A bacterial lipoyl domain and the antibody loops that read its surface

The target is a lipoyl-binding domain-containing protein from bacteria. Domains of this family are small and built mostly of β-strands, and they typically carry a lipoyl group on a lysine. The binder is an antibody Fv, a heavy and a light variable domain, written here as H: and L:. Everything below, structures and verdicts alike, is a prediction model's reading of the interface, not a laboratory result.

Target sequence: MPDLKLAFTAEELGAEKGLLVKWEKELGDWVRKHEVIAICQTNGRKISLKAPVQGVLQKILVEANAYFDAGTVLGILRTVMGGT
Starting binder sequence: VH: QVQLLESGGKLVKPGGSLRLSCAASGFTFYDYPMIWIRQAPGKGLEWISYISASDRSIIYADSLMGRFTISRDNAKNSLYLQMNSLRTEDTAVYYCARILRRKKGSIPTSRALDHWGQGTLVTVSS VL: DIVMTQSPLSLPVTPGEPASISCRSSQSVQTGSGNNYLEWYLQKPGQSPQLLIYLASNRASGVPDRFSGSGSGTDFTLKISRVEAEDAGVYYCMQSLAVPFTFGGGTKVEIK

Computed backbone of the complex, before any changes:
């Protein structure tokens, strides 16, 4: 199965930049659909990065306490066909 | 002092099964993700399998999918590798290793394999 | 998977001379914060591998300062300023940005 890029569009972020506050999941962790993977902040408000499908957190590309631009790939989720 | 000690390697015939163990001491085992790595005679290092610290999230090398099973028993400070349907190309020294310093809820600053066991030899031969 | 390519395959070195080993990755192992998730290990004859360098350039505890790592993104180098007899063995790079972690093919350093 293809790897899924985890990112906020500018519309989702509501800004050009965000701050990655912390990761709630570790590299290699299995996550369920809609589970919070990371906590971010934009314009002083909290926004959560959630898993769009279940899978394994395969890469972390932006560490905690780092700023990122809208559209930046924050991590990669390796998906598993059929929810197994 | 951190120690990892593999055991269970022996001579088996193709198609056979074998379970390897890795005994851990000198650290809080349940805080660390663990990895199995193998090295065929005269060859390089090959990552085999990964198991996470807190959730038993598990990843295998693509070439081994379906034949090997990694597991851990945090109460016994032990890591395991169940190997089934063994082939001659599985002949190798098998190492367990830990991933450096995991902290709950934070991104690790390193994922180095800071401690390795001494290895256990698995020979698969007719 | 990220493929790691080392060169040279074999490196005979006279004691006291420098040595340099290259490691290249098929994808960047650098994060947006600038951290390079690249490690170096030494496997001495008859021993298991041991950590030398983590995050591309940091020496592990107890590693002599004649070892240094450098590079970023996809191109990394391990240097030994003055090779000693105890440095003989096979050197491996490994990327730790992505699971599965993957190793280079190894560089055998032989003391002439």
């Amino acid at each position: 199965m293809p790897d899924l890029k985890l990112a906020f569009t500018a519309e989702e972020l509501g800004a050009e930049k965000g701050l990655l506050v912390k990761w709630e999941k570790e590299l290699g962790d299995w996550v369920r659909k809609h589970e919070v993977i990371a906590i971010c902040q934009t314009n002083g408000r909290k926004i959560s990065l959630k898993a769009p499908v279940q899978g394994v957190l395969q890469k972390i590309l932006v560490e905690a306490n780092a700023y990122f631009d809208a559209g930046t790939v924050l991590g990669i989720l390796r998906t598993v066909m059929g929810g197994t | 002092q951190v120690q990892l000690l593999e055991s269970g390697g022996k001579l088996v015939k193709p198609g056979g099964s074998l379970r390897l163990s890795c005994a851990a001491s000198g650290f809080t085992f349940y805080d660390y993700p663990m990895i199995w790595i193998r090295q065929a005679p005269g060859k390089g290092l090959e990552w085999i399998s990964y198991i996470s610290a807190s959730d038993r999230s598990i990843i295998y090398a693509d070439s081994l999918m379906g034949r090997f099973t990694i597991s851990r028993d945090n109460a016994k400070n032990s890591l395991y590798l169940q190997m089934n349907s063994l082939r001659t190309e599985d002949t190798a020294v098998y190492y367990c290793a830990r991933i450096l310093r995991r902290k709950k809820g934070s991104i690790p600053t390193s994922r180095a394999l800071d401690h390795w066991g001494q290895g256990t030899l698995v020979t698969v031969s007719s | 998977d990220i493929v790691m390519t080392q060169s040279p395959l074999s490196l005979p070195v006279t004691p006291g001379e420098p040595a340099s080993i290259s490691c290249r990755s098929s994808q960047s192992v650098q994060t947006g914060s600038g951290n390079n998730y690249l490690e170096w290990y030494l496997q001495k004859p008859g021993q298991s591998p041991q950590l030398l360098i983590y995050l591309a350039s940091n020496r592990a505890s107890g590693v002599p300062d004649r070892f240094s790592g450098s590079g970023s993104g996809t191109d990394f180098t391990l240097k030994i300023s003055r090779v000693e007899a105890e440095d003989a063995g096979v050197y491996y790079c490994m990327q730790s940005l992505a699971v599965p972690f993957t190793f280079g093919g190894g560089t055998k350093v032989e003391i002439k």

Residues are numbered sequentially along each chain, not by an antibody scheme. The site on the target combines strand residues (G28 to W30, V56, Q58 to I60, A66 to D69, R78) with nearby loops (E26, L27, L61 to E63, T72, M81, G82). It offers greasy side chains such as L27, V56 and L61, acids at E26, D29, E63 and D69, and bases at K59 and R78. In the starting design, the heavy chain sits mainly over L27 to W30, while the light chain covers Q58 to E63.

The first round makes two substitutions, H:T109L and L:G32S. Together they are predicted to be helpful, so both enter the template. H:109, in CDR-H3, has no steady target contact before or after. L:32, in CDR-L1, keeps its backbone-to-backbone hydrogen bond with target L61, and nearby L:N35 now also packs against target E63. These contacts don't clearly explain the gain.

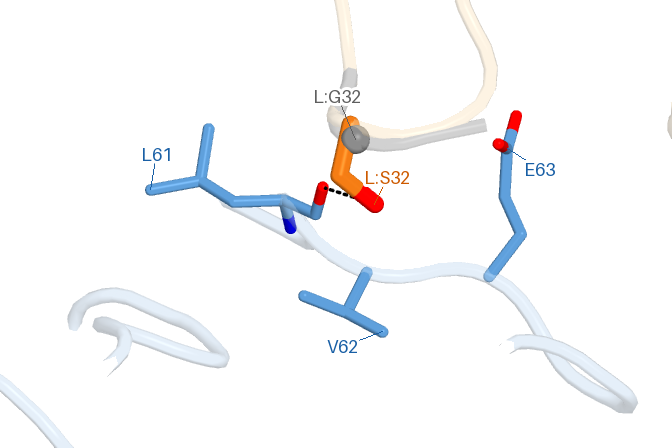
L:G32S near target L61, V62 and E63, with the old side chain in gray, the new one in orange and the target's residues in blue. Here and below, any dashes link polar atoms that lie close in one sampled model; only those that persist from model to model count as bonds in the text.

The next round tries H:S57G, L:A98L and L:V99I. The trio is predicted to be very harmful, and the template stays. In the template, H:S57 packs on target D29 and hydrogen-bonds to the backbone of W30, L:A98 rests on K59, and L:V99 packs on L27, G28 and Q58 while its backbone bonds to Q58. The model can't place the variant reliably, so its new contacts can't be read. One possible reason is that leucine is too bulky for the spot alanine fills beside K59.

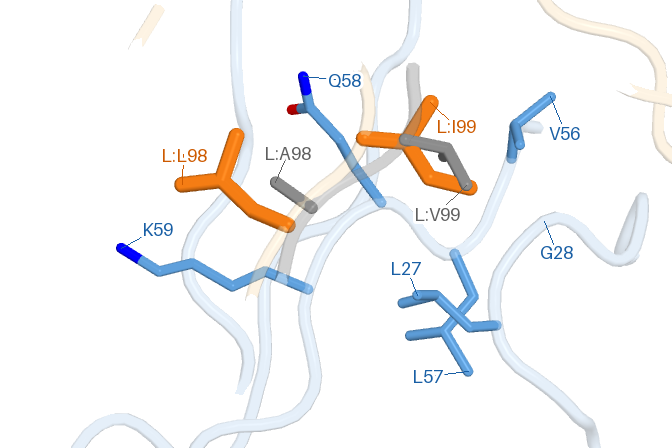
L:A98L and L:V99I beside target residues including L27, G28, Q58 and K59.

Now come H:Y50D, H:S52A and L:S33D. This combination is expected to hurt badly, and none of it is kept. H:Y50 hydrogen-bonds to the backbone of target L27, H:S52 only grazes D29, and L:S33 hydrogen-bonds to E63. Again no dependable pose emerges. Both aspartates would sit in a neighborhood already rich in target acids, so charge repulsion is a plausible cause.

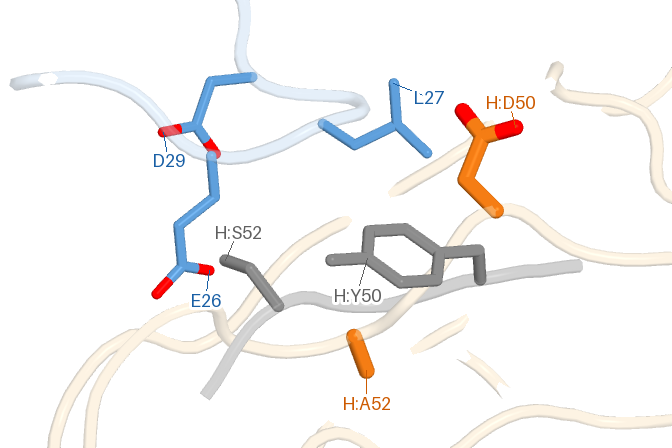
H:Y50D and H:S52A near target E26, L27 and D29, with the variant laid onto the earlier design's pose.

Three light-chain substitutions follow: L:N35G, L:P100G and L:F101S. The result is predicted to be much worse than the template, which is unchanged. L:N35 loses both its hydrogen bond to target E63 and most of its packing there. L:F101 no longer packs on L27, and L:P100 gives up a faint touch on R78. H:P108 picks up packing on E63, evidently not enough to compensate. The likely reason is the loss of side chain on both sides of the light-chain footprint, though the round can't say which loss matters more.

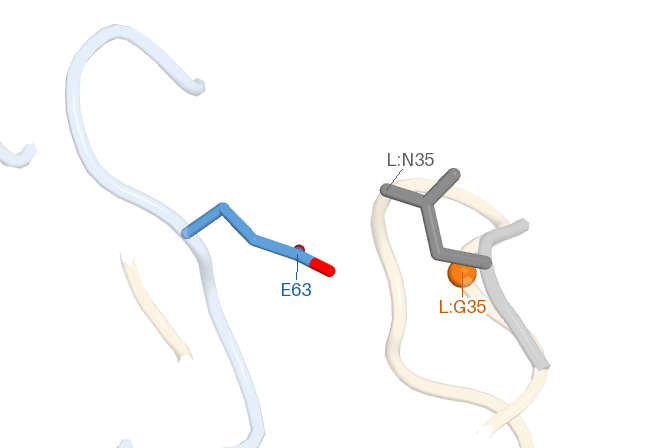
L:N35G beside target E63.

The next set is H:P33K, H:I58L and L:S33N. It is predicted to be helpful, and all three become part of the template. H:K33, in CDR-H1, goes from no steady contact to packing on target E26, forming salt bridges with E26 and D29, and hydrogen-bonding to the backbone of L27. L:N33 keeps the hydrogen bond to E63 and adds packing, while H:L58 just brushes W30. H:R101 loses its own salt bridge with E26, and H:D55 gains one with K25. A positive charge facing two acids probably contributes, but the substitutions arrive together.

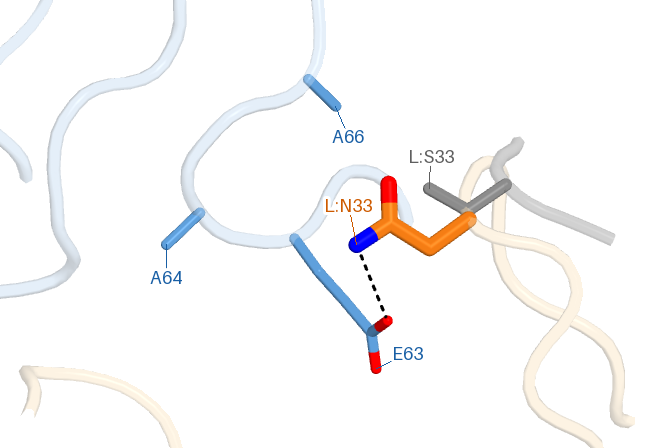
L:S33N near target E63, A64 and A66.

With that template, the round tests H:S54D, L:A98S and L:V99I. The change is predicted to be harmless, neither better nor worse overall, so the template is retained. H:54 touches nothing steadily in either version. L:S98 still packs on target K59, and L:I99 keeps its packing on L27 and its backbone bonds to Q58, though not its contact with G28. The pose shifts, and H:K33 and H:Y50 lose their hydrogen bonds to the L27 backbone. Small or similarly greasy replacements on the light chain seem to fit well enough.

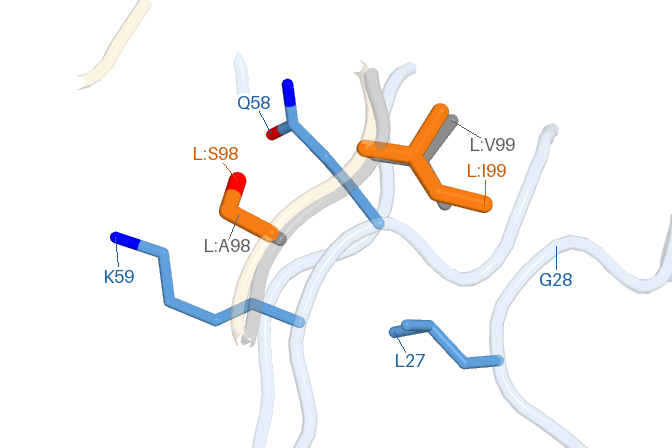
L:A98S and L:V99I near target L27, G28, Q58 and K59.

Next are H:K33I, L:S96F and L:A98L. Here the prediction is strongly harmful, and the template stands. The lysine at H:33 had been paired with target E26 and D29, L:S96 had only a glancing contact with L27, and L:A98 packed on K59. The variant has no pose worth trusting. Isoleucine can't replace lysine's charge, and two larger side chains crowd into CDR-L3, so either change could be responsible.

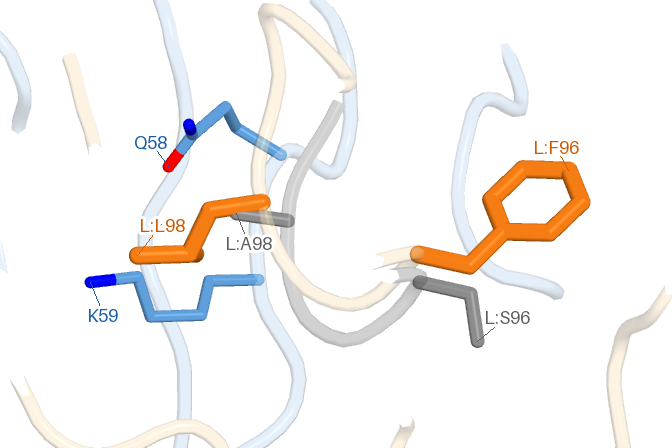
L:S96F and L:A98L near target Q58 and K59, with the variant laid onto the earlier design's pose.

The round after that combines H:L58S, H:I107G and L:S32Y. These are expected to help, and all three are carried forward. H:S58 now makes a hydrogen bond from its backbone to target W30. H:G107 gives up the packing that isoleucine had on W23. L:Y32 keeps the backbone pairing with L61 and the packing on V62, then adds packing on T72 and a hydrogen bond to D69. The tyrosine's added reach, both aromatic and polar, is a reasonable explanation, though not an isolated one.

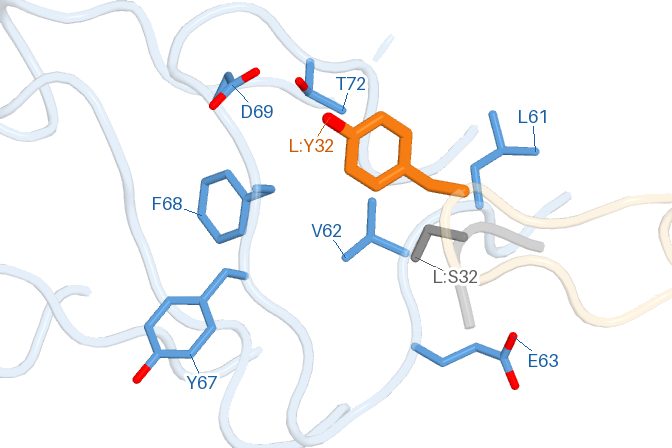
L:S32Y among target residues including L61, V62, D69 and T72.

H:S52A, H:P108N and L:V99G are tested next. The outcome is predicted to be far worse, and the template doesn't change. H:A52 still grazes target D29, and H:N108 loses a light touch on E63. L:G99 keeps one backbone pairing with Q58 but drops the other backbone hydrogen bond and all packing on L27 and G28. The pose also moves, and H:S57 loses its contacts with D29 and W30. Glycine leaves nothing to fill the greasy spot, which probably accounts for part of the damage.

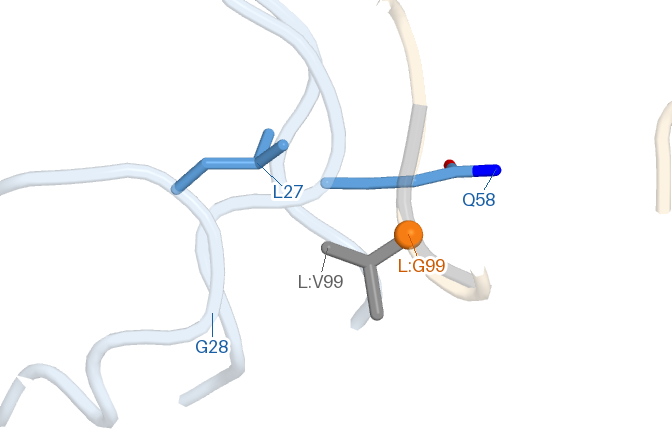
L:V99G near target L27, G28 and Q58.

Another round brings H:S58G, L:Y37F and L:L97K. It is predicted to be very harmful and is set aside. H:G58 loses the backbone bond to target W30. L:F37 still packs on E63 but lacks the hydroxyl, and its hydrogen bond disappears. L:K97 merely skims residues L27 and Q58 to L61, where leucine had packed on K59 and L61. Placing a lysine next to target K59 puts like charges together, a likely problem among several.

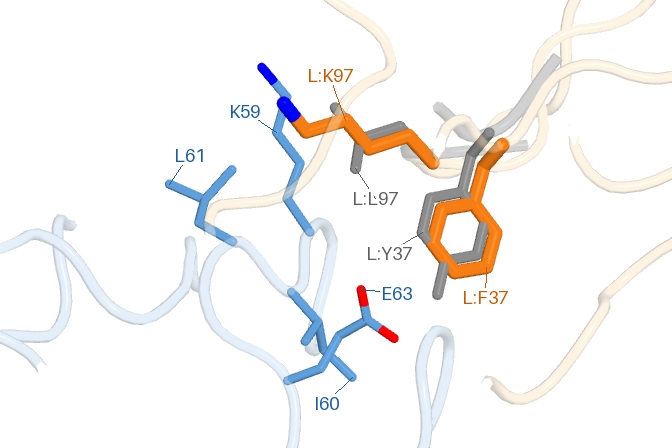
L:Y37F and L:L97K near target K59, I60, L61 and E63.

H:S58T and L:F101T come as a pair. The pair is expected to hurt, though less severely than the round before, and the template remains. H:T58 no longer bonds to target W30, and L:T101 no longer packs on L27. The salt bridge between L:D1 and R78 goes too. Threonine is smaller than phenylalanine and not aromatic, so poorer cover over L27 is a sensible guess.

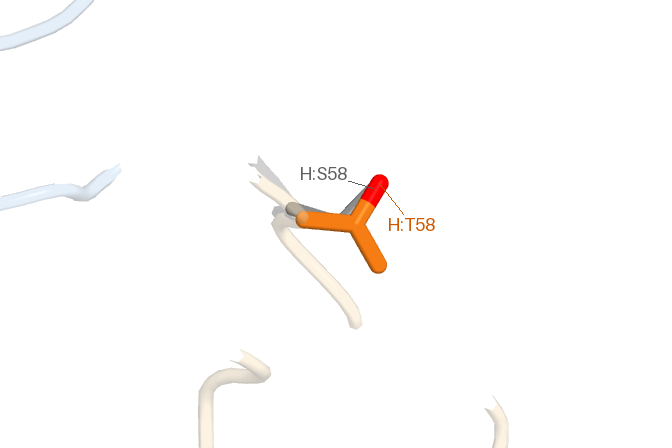
H:S58T, with no target residue close enough to be drawn.

The following round sets H:S58Y, H:L109K and L:V99E. The prediction is a large loss, so nothing is adopted. H:S58 had its backbone bond to target W30, H:L109 had a slight touch on E63, and L:V99 had its packing on L27 and G28. No reliable pose is found for the variant. A charged glutamate suits L:V99's greasy surroundings poorly, which may be the main fault, but the other two changes can't be cleared.

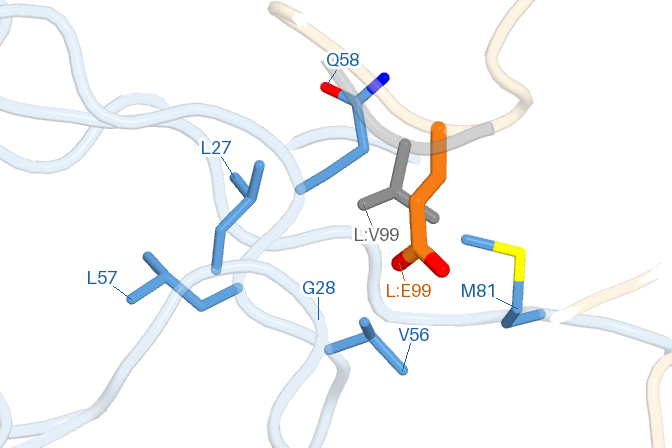
L:V99E near target residues including L27, G28, V56 and Q58, with the variant laid onto the earlier design's pose.

H:Y50V is then paired with L:T31F. Together they are predicted to be very harmful, and the template is kept. H:Y50 packs on target G28 and bonds to the L27 backbone, while L:T31 packs on L61 and E63 and hydrogen-bonds to E63. The variant can't be placed with confidence. Phenylalanine is much larger than threonine and can't make its hydrogen bond, a possible cause.

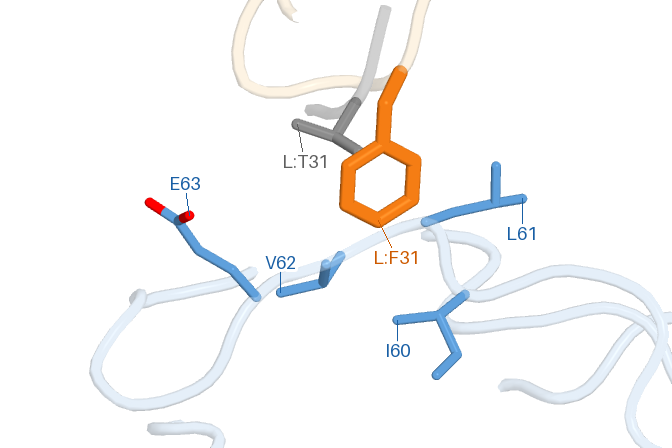
L:T31F near target I60, L61, V62 and E63.

H:S57A and L:V99L come next. They are predicted to be harmless, leaving the template as it is. H:A57 still packs on target W30 but loses D29 and the hydrogen bond to W30's backbone. L:L99 keeps L27 and both backbone bonds to Q58. The L:D1 salt bridge with R78 is lost, while H:R56 gains packing on W30. Leucine is greasy like valine, which fits the mild result.

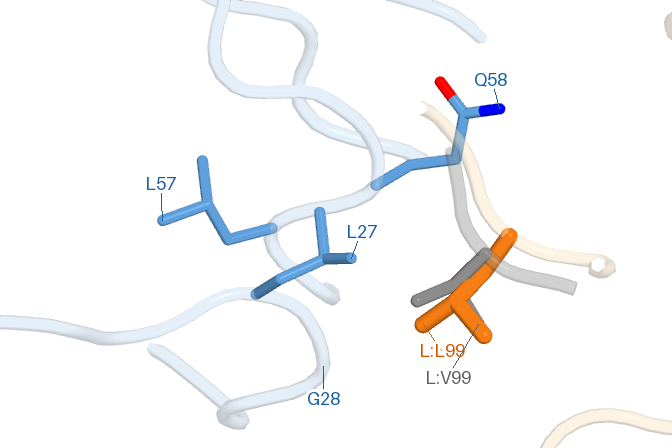
L:V99L near target L27, G28, L57 and Q58.

The next pair is H:Y50I and L:V99I. This too is predicted to be harmless, with no change of template. H:I50 loses every steady target contact, including the bond to the L27 backbone, yet L:I99 holds its packing on L27 and its backbone bonds to Q58. L:N33 gains contacts with E63 and A64. Those may offset the loss at H:50, though the contacts don't settle it.

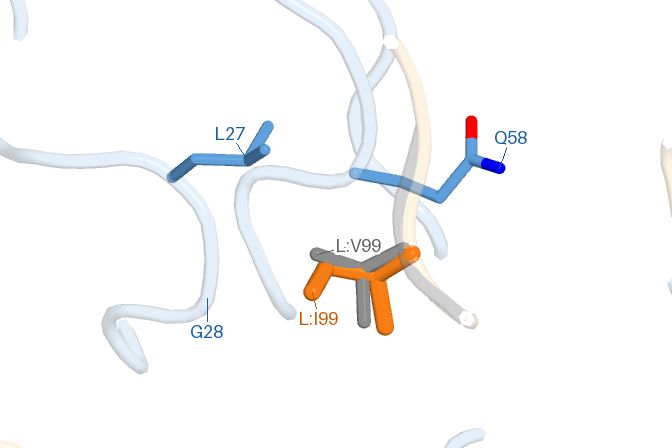
L:V99I near target L27, G28 and Q58.

L:Y32D, L:Y37F and L:L97N are tried together. They are expected to hurt severely, and the template holds. L:D32 keeps its backbone bond to target L61 but loses T72 and the hydrogen bond to D69. L:F37 again packs on E63 without hydrogen-bonding to it, and L:N97 is left with only light touches around K59. An aspartate near D69 invites repulsion, one likely contributor.

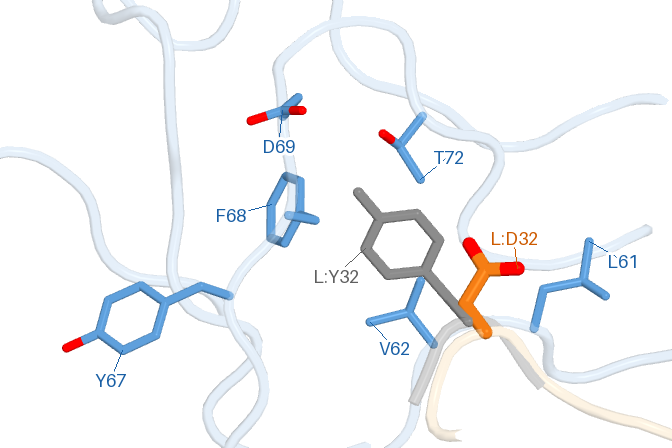
L:Y32D near target residues including L61, V62, D69 and T72.

The last round pairs L:Y37S with L:L97S. It is predicted to be far worse than the template, so neither is kept. L:S37 has no steady contact with target E63, and L:S97 only brushes the residues that leucine had packed against. Serine is too small to replace either side chain, which plausibly explains the drop.

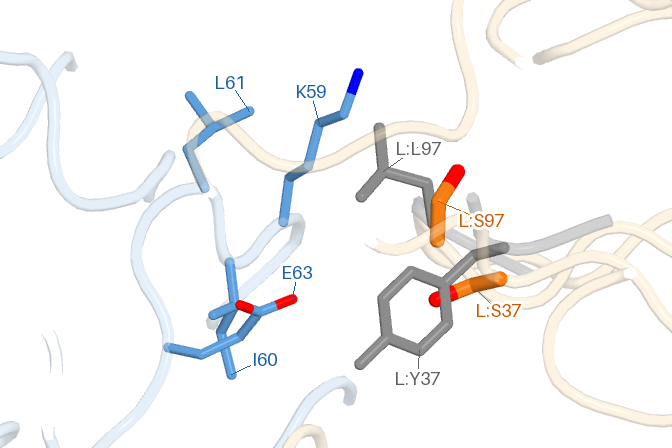
L:Y37S and L:L97S near target K59, I60, L61 and E63.

The best design is therefore the template set by the round with H:L58S, H:I107G and L:S32Y. Relative to the start it carries H:P33K, H:I58S, H:I107G, H:T109L, L:G32Y and L:S33N, and it is predicted to be a large improvement.

Final binder sequence: VH: QVQLLESGGKLVKPGGSLRLSCAASGFTFYDYKMIWIRQAPGKGLEWISYISASDRSSIYADSLMGRFTISRDNAKNSLYLQMNSLRTEDTAVYYCARILRRKKGSGPLSRALDHWGQGTLVTVSS VL: DIVMTQSPLSLPVTPGEPASISCRSSQSVQTYNGNNYLEWYLQKPGQSPQLLIYLASNRASGVPDRFSGSGSGTDFTLKISRVEAEDAGVYYCMQSLAVPFTFGGGTKVEIK

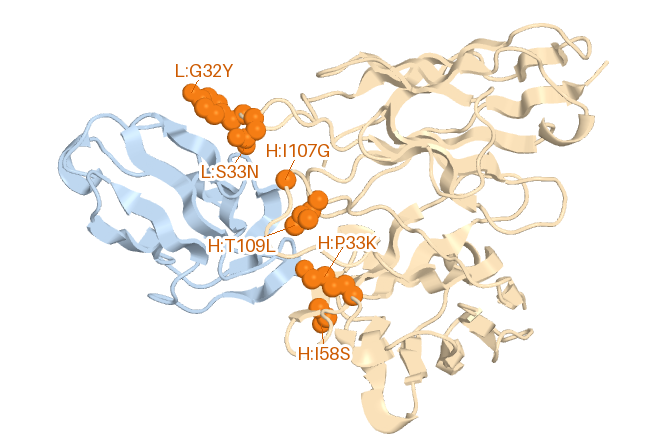
The whole final complex, with the target in pale blue, the binder in pale orange and the side chains that differ from the start as orange spheres.

What does this target want from a binder? The predictions favor a light chain that keeps a greasy, medium-sized residue at L:99 against L27. Valine is the reference, isoleucine and leucine are tolerated in some combinations, and glycine and glutamate appear only in losing rounds. L:98 is best kept small: serine passes, while both rounds with leucine fail. L:F101 appears to supply useful aromatic cover over L27.

Around E63, the predictions favor neutral polar side chains, with asparagine at L:33 and L:35, threonine at L:31 and tyrosine at L:37. Leucine at L:97 also looks important, but every change there comes with one at L:37, so their effects can't be separated. Tyrosine at L:32 adds contacts with T72 and D69.

On the heavy chain, lysine at H:33 suits the acids E26 and D29, and serine at H:58 is the safest choice seen. H:57 accepts alanine, and H:50 accepts isoleucine, at least in the pairs tested. The main things to avoid are new acids near E63 or D69, a lysine beside K59, and bulk at L:98.